Q: What chemical problem does this site on the bacterial TsaA-like domain-containing protein pose?

A: An antibody must cover the nonpolar Trp22, Phe26 and Pro27 while accommodating nearby charges of both signs. All structures and binding effects here are computed, not measured.

Q: Those residues aside, the work starts from these sequences.

Target: MKQGPFHLVPIGTVHHRDEDAWIEIFPSYLDGLLGLEQFSHINVLYWLHENDHEEGRTVLQVHPCGNEANPLTGVFATHSPRRPNPIALSRCRVRSVEGSRIVVDEIDAFDGSPVLDIKSFFPDEASPPGEFRFPQWEKSEDGPQ

Antibody Fv: VH: EVQLVESGGGLVQPGGSLRLSCAASGFSIDYQYMHWVRQAPGKGLEWVGWIFDYDDSTDYADSVKGRFTISADTSKNTAYLQMNSLRAEDTAVYYCARYEFPDGYWGQGTLVTVSS VL: DIQMTQSPSSLSASVGDRVTITCRASQDISRALAWYQQKPGKAPKLLIYSASRLQSGVPSRFSGSGSGTDFTLTISSLQPEDFATYYCQQSKSLRYTFGQGTKVEIK

Predicted structure:
């Protein structure tokens, strides 16, 4: 049984310019775009390369949003960039697929962020019918800061 | 400011060779698709090919495949078009371009004339 | 490769006229369509990208519409500086193809 380390390669790069956001797919992976535009939404996995520090990878508990008033919480119950593997997930609305580019309405990644993988989103797998459950500190529409 | 400057055009006989350069400034060509497009006198625009300056992947229009080679030198921030076995129908103004919307940057072009 | 058919090949219009140029793709290209303006002796200039997005610095009298296979460039009130040839270009495939061009002449 292979236990790692596992190897990841970037397949593309996040870009922002003015009001536009897109993912540029590298030539070796262009064939992976076939059929993607049939989905209105995708999940993008990207590397938090500007937040990837050795010390941050050892962190397993944080106060969410850096707010000491929030209870100490395990990193897997947060979106903290401090975590064993600084992988981020963003659900993006696809506007179009244009050549090597997946044009999205928005993505919260920094310009230049390496993209690791993309998966289509299909609503039947999104959530249980009609109900979300989350802790009291998440009840704000603003979300964690 | 982004600029693309083509050079190396001129008069060449059929069967000859010529190398065009596209010097970029104001951005790095690394991790960029760089394109060549040509326009024959009095005619429309024809895509020639592209290079992706990271893994040196390329693609070419059927009309030039096997005769033209696109390359890049990241250290000089310059893309090149090597044209071999030139024909009269290759006579055109050659543009290099970065088609990244929203920019659409083009050079001013360099004229290649293939005649005896 | 994706064929782009542009209409008309040329037109003449007066200053202030509304001008419409059409472009048809041989297959569905979604919104991957750009419009370029080219004046004699100059490189093409991007006007519209992603079918309907106006490039920065382009006058608002230019607009684009369409999706799929049929696309339109509209100049709402033609100005003397709009004398040029206009090209559509598909970017659905990185093997870019262009319409044959529409020459707009000002009377």
């Amino acid at each position: 049984m292979k236990q790692g380390p596992f190897h990841l390669v970037p397949i593309g790069t996040v870009h922002h310019r003015d009001e536009d956001a897109w993912i540029e797919i590298f030539p070796s992976y262009l064939d992976g775009l076939l059929g993607l535009e049939q989905f209105s939404h995708i999940n993008v996995l990207y590397w938090l390369h500007e937040n990837d520090h050795e010390e941050g990878r050892t962190v397993l508990q944080v106060h969410p949003c850096g707010n000491e008033a929030n209870p100490l919480t395990g990193v897997f119950a947060t979106h903290s960039p401090r975590r064993p593997n600084p992988i981020a997930l963003s659900r993006c609305r696809v506007r179009s697929v244009e050549g090597s580019r997946i044009v999205v309405d928005e993505i919260d990644a920094f310009d230049g962020s390496p993209v690791l993988d993309i998966k289509s989103f299909f609503p039947d797998e999104a959530s249980p019918p009609g109900e979300f459950r989350f802790p009291q500190w998440e009840k704000s529409e603003d979300g964690p800061q | 400011e982004v600029q693309l400057v083509e050079s190396g055009g001129g008069l060449v006989q059929p069967g000859g060779s010529l190398r065009l350069s596209c010097a970029a400034s104001g951005f790095s060509i690394d991790y960029q698709y760089m394109h060549w497009v040509r326009q024959a006198p009095g005619k429309g625009l024809e895509w020639v090919g592209w290079i992706f300056d990271y893994d040196d992947s390329t693609d070419y229009a059927d009309s030039v495949k096997g005769r033209f080679t696109i390359s890049a030198d990241t250290s000089k921030n310059t893309a090149y078009l090597q044209m071999n076995s030139l024909r009269a129908e290759d006579t055109a103004v050659y543009y290099c371009a970065r088609y990244e919307f929203p920019d659409g940057y083009w050079g001013q072009g360099t004229l290649v004339t293939v005649s005896s | 490769d994706i064929q782009m058919t542009q209409s008309p090949s040329s037109l003449s219009a007066s200053v202030g006229d509304r001008v419409t140029i059409t472009c048809r793709a041989s297959q569905d290209i979604s919104r991957a369509l750009a419009w370029y303006q080219q004046k004699p002796g100059k490189a093409p200039k991007l006007l519209i990208y992603s079918a309907s997005r106006l490039q920065s610095g382009v006058p608002s009298r230019f607009s684009g519409s369409g999706s799929g296979t049929d696309f339109t460039l509209t100049i709402s009130s033609l100005q003397p500086e709009d004398f040029a040839t206009y090209y559509c270009q598909q970017s659905k495939s990185l093997r870019y193809t262009f319409g044959q061009g529409t020459k707009v002449e000002i009377k």

Numbering is sequential along each chain. H: and L: mark the heavy and light chains, and unprefixed residues are the target's. Each round is compared with the template, the best design so far.

H:Phe52 rests on Phe26 and Pro27, and H:Phe101 on Asp20, Trp22, Arg101 and Val103. Is H:F52D with H:F101Y deleterious?

A: Yes, predicted binding falls sharply, and no reliable pose emerges. Both substitutions add polarity at nonpolar contacts, but neither can be blamed alone.

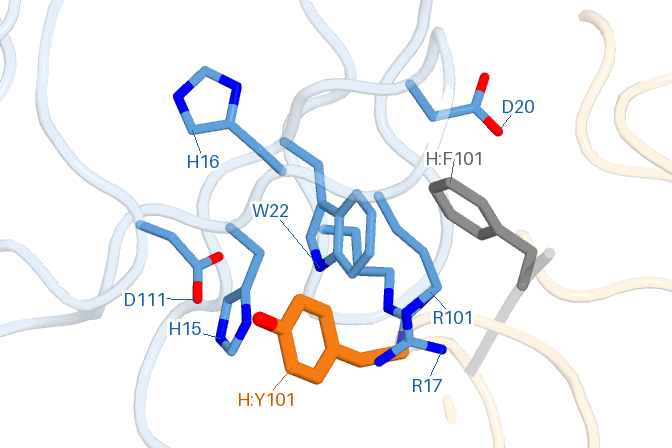
H:F101Y overlaid on the earlier pose near Asp20, Trp22 and Arg101, with the old side chain gray, the new orange and target residues blue. Each close-up shows one of several predicted models, with close polar atoms joined by dashes; only those that persist from model to model count as bonds in the text.

Q: Does H:F101K alone, replacing that same ring, gain or lose affinity?

A: It loses predicted affinity, and its placement is uncertain. Lysine probably covers Trp22 and Val103 poorly and brings positive charge near Arg101.

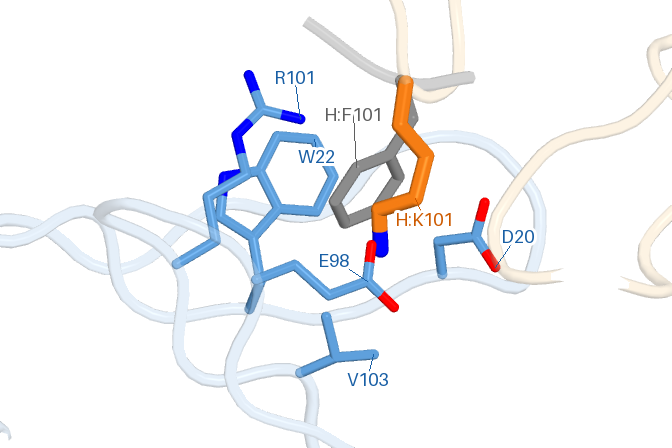
H:F101K with Asp20, Trp22, Arg101 and Val103.

Q: H:Asp55 only grazes Pro27 and Ser28. Characterise the outcome of H:D55E.

A: Predicted binding improves, making this the template. Glutamate packs against Phe26 and Ser28 and hydrogen-bonds to Ser28's side chain and backbone, probably thanks to its extra methylene. Elsewhere, L:Lys92 loses its bond to the Val97 backbone.

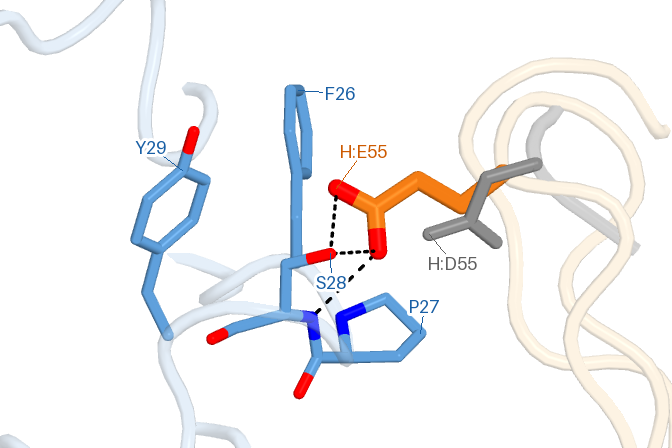
H:D55E with Phe26, Pro27 and Ser28.

Q: H:Asp30 has no stable target contact, while H:Glu55 holds Ser28. Is H:D30S with H:E55V harmful?

A: Yes, severely so in the model, which finds no dependable pose. Valine's side chain cannot hydrogen-bond to Ser28, a plausible cause, though H:D30S may contribute.

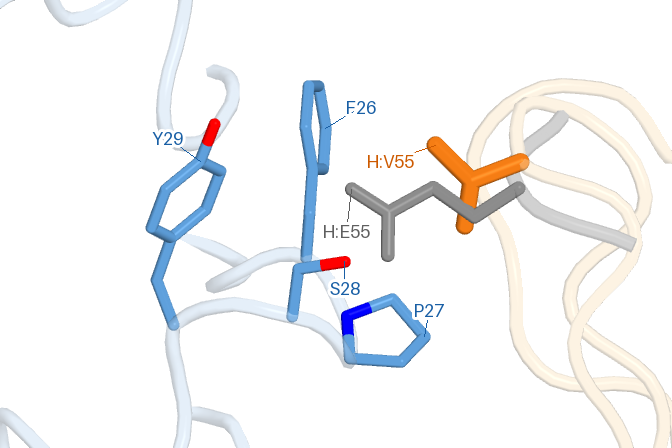
H:E55V with Phe26, Pro27 and Ser28.

Q: L:Ser50 hydrogen-bonds to Glu98. Does L:S50A gain or lose affinity?

A: It is predicted to lose affinity. Alanine merely brushes Ser96 and Glu98, and the L:Arg53 salt bridge to Asp20 disappears. The hydroxyl seems to support this polar edge.

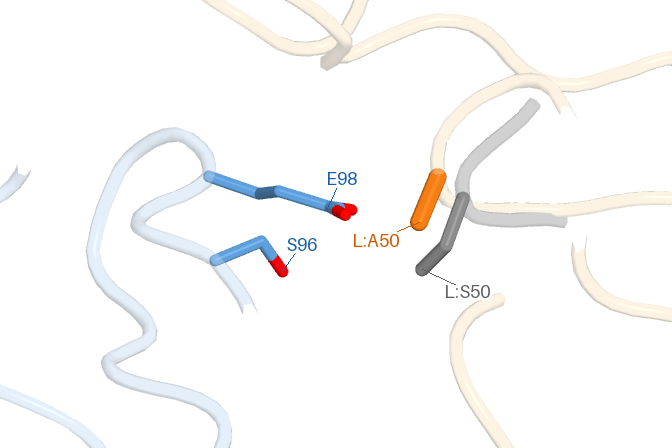
L:S50A with Ser96 and Glu98.

Q: H:Phe52 covers Phe26 and Pro27, and H:Tyr99 bonds through its backbone to Arg101. How does H:F52A with H:Y99R fare?

A: Modelled binding is impaired. Alanine keeps only Pro27. Arginine bonds to the Glu98 backbone but lies against the like-charged Arg101, to which H:Phe101 gains a backbone bond. Lost packing, repulsion or both could be responsible.

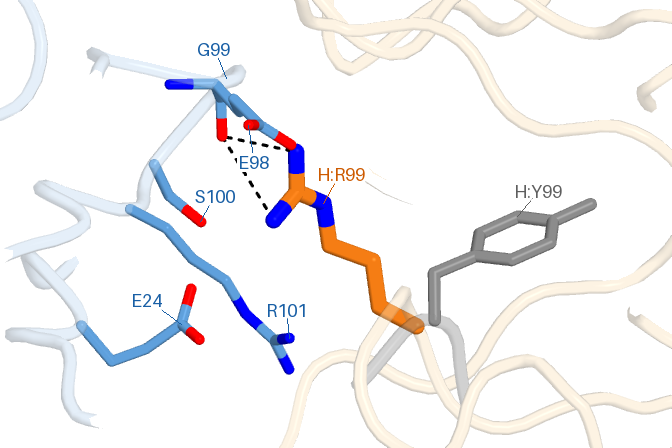
H:Y99R with Glu98 and Arg101.

Q: H:Glu100 forms a salt bridge with Arg17 and leans on Trp22 and Arg101. Is H:E100I deleterious?

A: No, it is about neutral in the prediction, and the template stays. Isoleucine hardly reaches Arg101 and forms no bridge. That bridge appears dispensable, perhaps because H:Asp103 also pairs with Arg17.

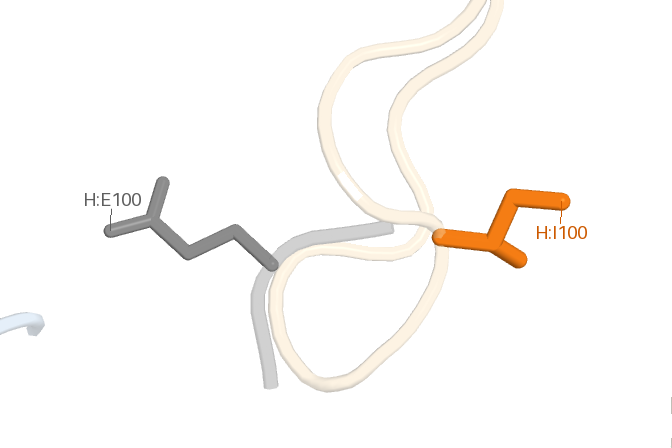
H:E100I, with the old binder overlaid on the new pose and no target residue near enough to draw.

Q: L:Arg31 skims Glu98, and L:Leu94 sits against Leu30, Gly99 and Ser100. Does L:R31I with L:L94N gain or lose affinity?

A: Computed affinity drops. Isoleucine packs on Ser96, while asparagine trades leucine's packing for a hydrogen bond to Ser100. That may be a poor exchange, though the two effects are not separated.

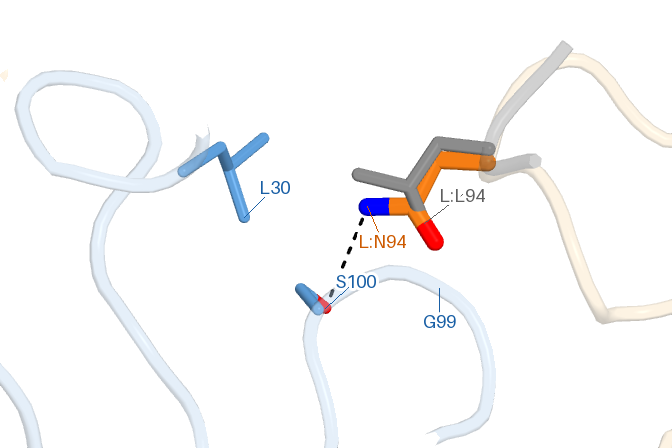
L:L94N with Leu30, Gly99 and Ser100.

Q: Characterise L:L94Y, which alone replaces that leucine beside Leu30.

A: Predicted binding is greatly impaired, with no trustworthy pose. Tyrosine may be too bulky for a spot that seems to suit a medium aliphatic side chain.

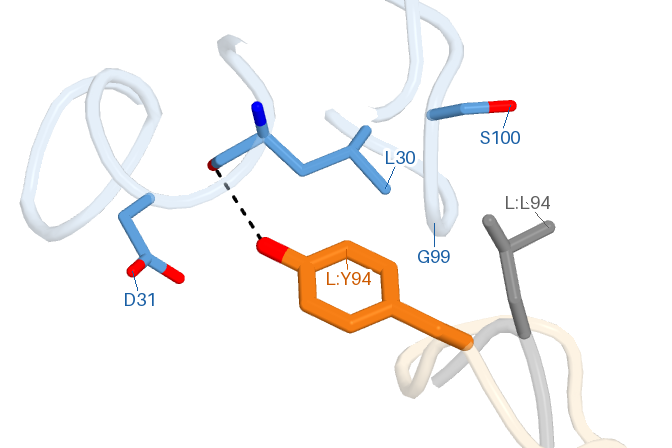
L:L94Y with Leu30, Gly99 and Ser100.

Q: H:Glu100 pairs with Arg17, and H:Pro102 lies on Arg17 and Trp22. Is H:E100D with H:P102H deleterious?

A: No, it is predicted to be advantageous, and both enter the template. Aspartate keeps the bridge and Trp22 packing, adding a backbone bond to Trp22. Histidine retains proline's partners, reaches Asp20 and hydrogen-bonds to Asp18. L:Lys92 regains Val97, while H:Asp103 stops packing on Arg17. The richer polar network may explain the pair's gain.

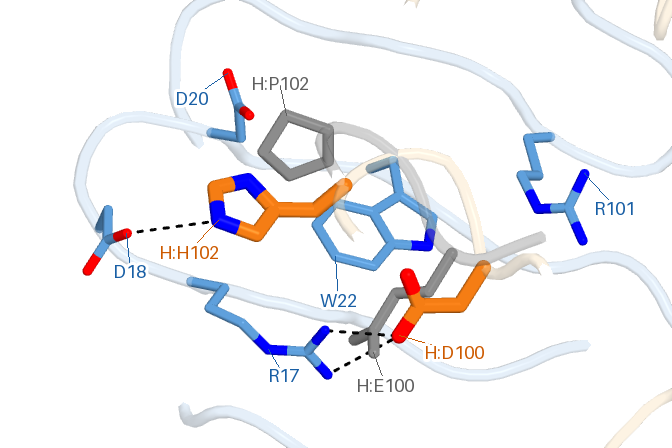
H:P102H and H:E100D with Arg17, Asp18, Asp20 and Trp22.

Q: H:Phe52 lies over Phe26 and Pro27, and L:Ser30 just reaches Glu37. Does H:F52D with L:S30L gain or lose affinity?

A: It loses heavily in the model and has no convincing pose. Every variant lacking H:Phe52 does worse, suggesting the ring matters, but each carries a second substitution.

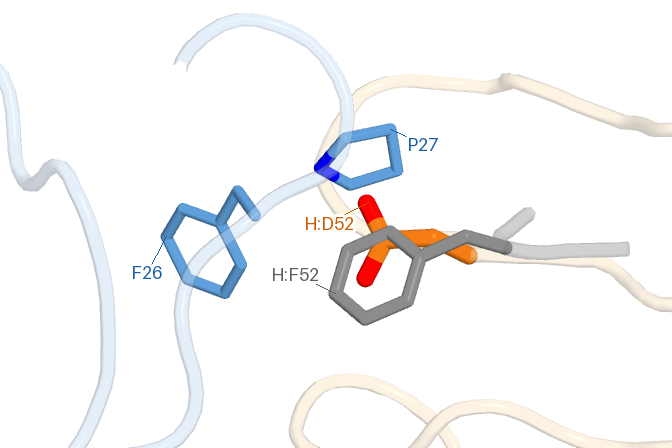
H:F52D with Phe26 and Pro27.

Q: H:Tyr99 meets Arg101 through its backbone. Characterise H:Y99F.

A: Predicted binding is essentially unchanged, so tyrosine stays. The backbone bond persists, and H:Tyr105 gains a hydrogen bond to Arg17. The hydroxyl at H:99 apparently adds little.

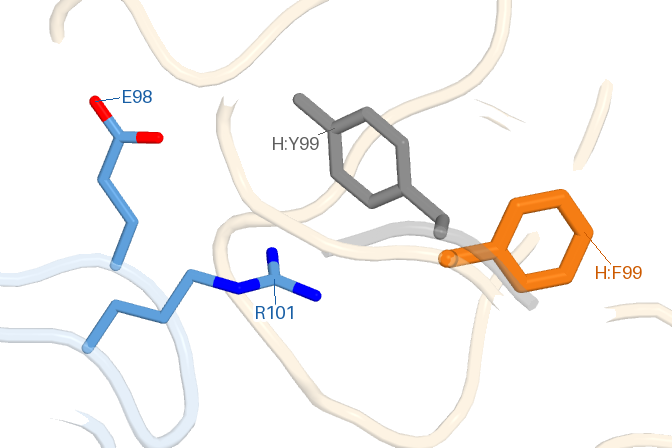
H:Y99F with Glu98 and Arg101.

Q: H:Phe101 now touches Asp20, Trp22, Glu98 and Val103. Is H:F101V harmful?

A: Yes, modelled binding weakens. Valine keeps the other partners but misses Glu98, and H:His102 comes off Trp22. Given the lysine result too, this position probably needs size as well as nonpolar character.

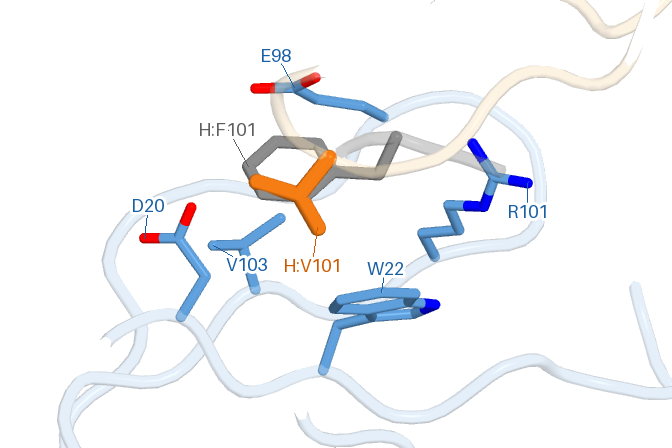
H:F101V with Asp20, Trp22, Glu98 and Val103.

Q: Neither H:Asp53 nor H:Gly104 makes lasting target contact. Does H:D53P with H:G104A gain or lose affinity?

A: It gains predicted affinity, and both are kept. Neither new residue steadily touches the target, so direct contacts do not explain this. Proline and alanine may stiffen their loops.

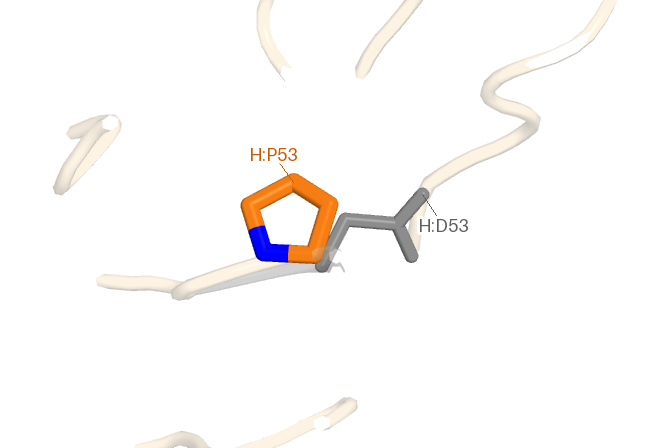
H:D53P, with no target residue close enough to draw.

Q: Which design is best overall?

A: The one carrying H:D53P, H:D55E, H:E100D, H:P102H and H:G104A. Its predicted binding is far better than the starting design's, though confidence in the interface is moderate.

Final Fv: VH: EVQLVESGGGLVQPGGSLRLSCAASGFSIDYQYMHWVRQAPGKGLEWVGWIFPYEDSTDYADSVKGRFTISADTSKNTAYLQMNSLRAEDTAVYYCARYDFHDAYWGQGTLVTVSS VL: DIQMTQSPSSLSASVGDRVTITCRASQDISRALAWYQQKPGKAPKLLIYSASRLQSGVPSRFSGSGSGTDFTLTISSLQPEDFATYYCQQSKSLRYTFGQGTKVEIK

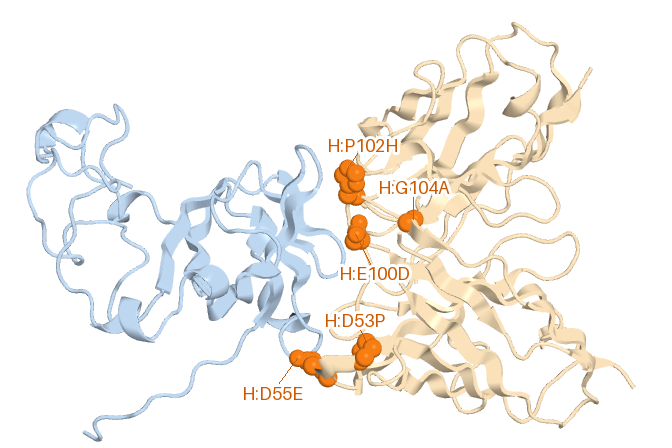
The final complex, target pale blue and binder pale orange, with side chains that differ from the start as orange spheres.

Q: What does this target want from a binder?

A: The predictions favor phenylalanine at H:101 against Trp22 and Val103, and probably at H:52 over Phe26 and Pro27, alongside H:Tyr31, H:Tyr33 and H:Trp50. They favor leucine at L:94 by Gly99 and Ser100, glutamate at H:55 reaching Ser28, and serine at L:50. H:Asp100 with H:His102 suits the region around Asp18 and Trp22, and H:Pro53 with H:Ala104 helps as a pair. H:100 also tolerates isoleucine, and H:99 phenylalanine.

The predictions argue against charged or small residues at H:101 and a bulky ring at L:94. Less certainly, they disfavor removing the H:52 ring or placing positive charge beside Arg101.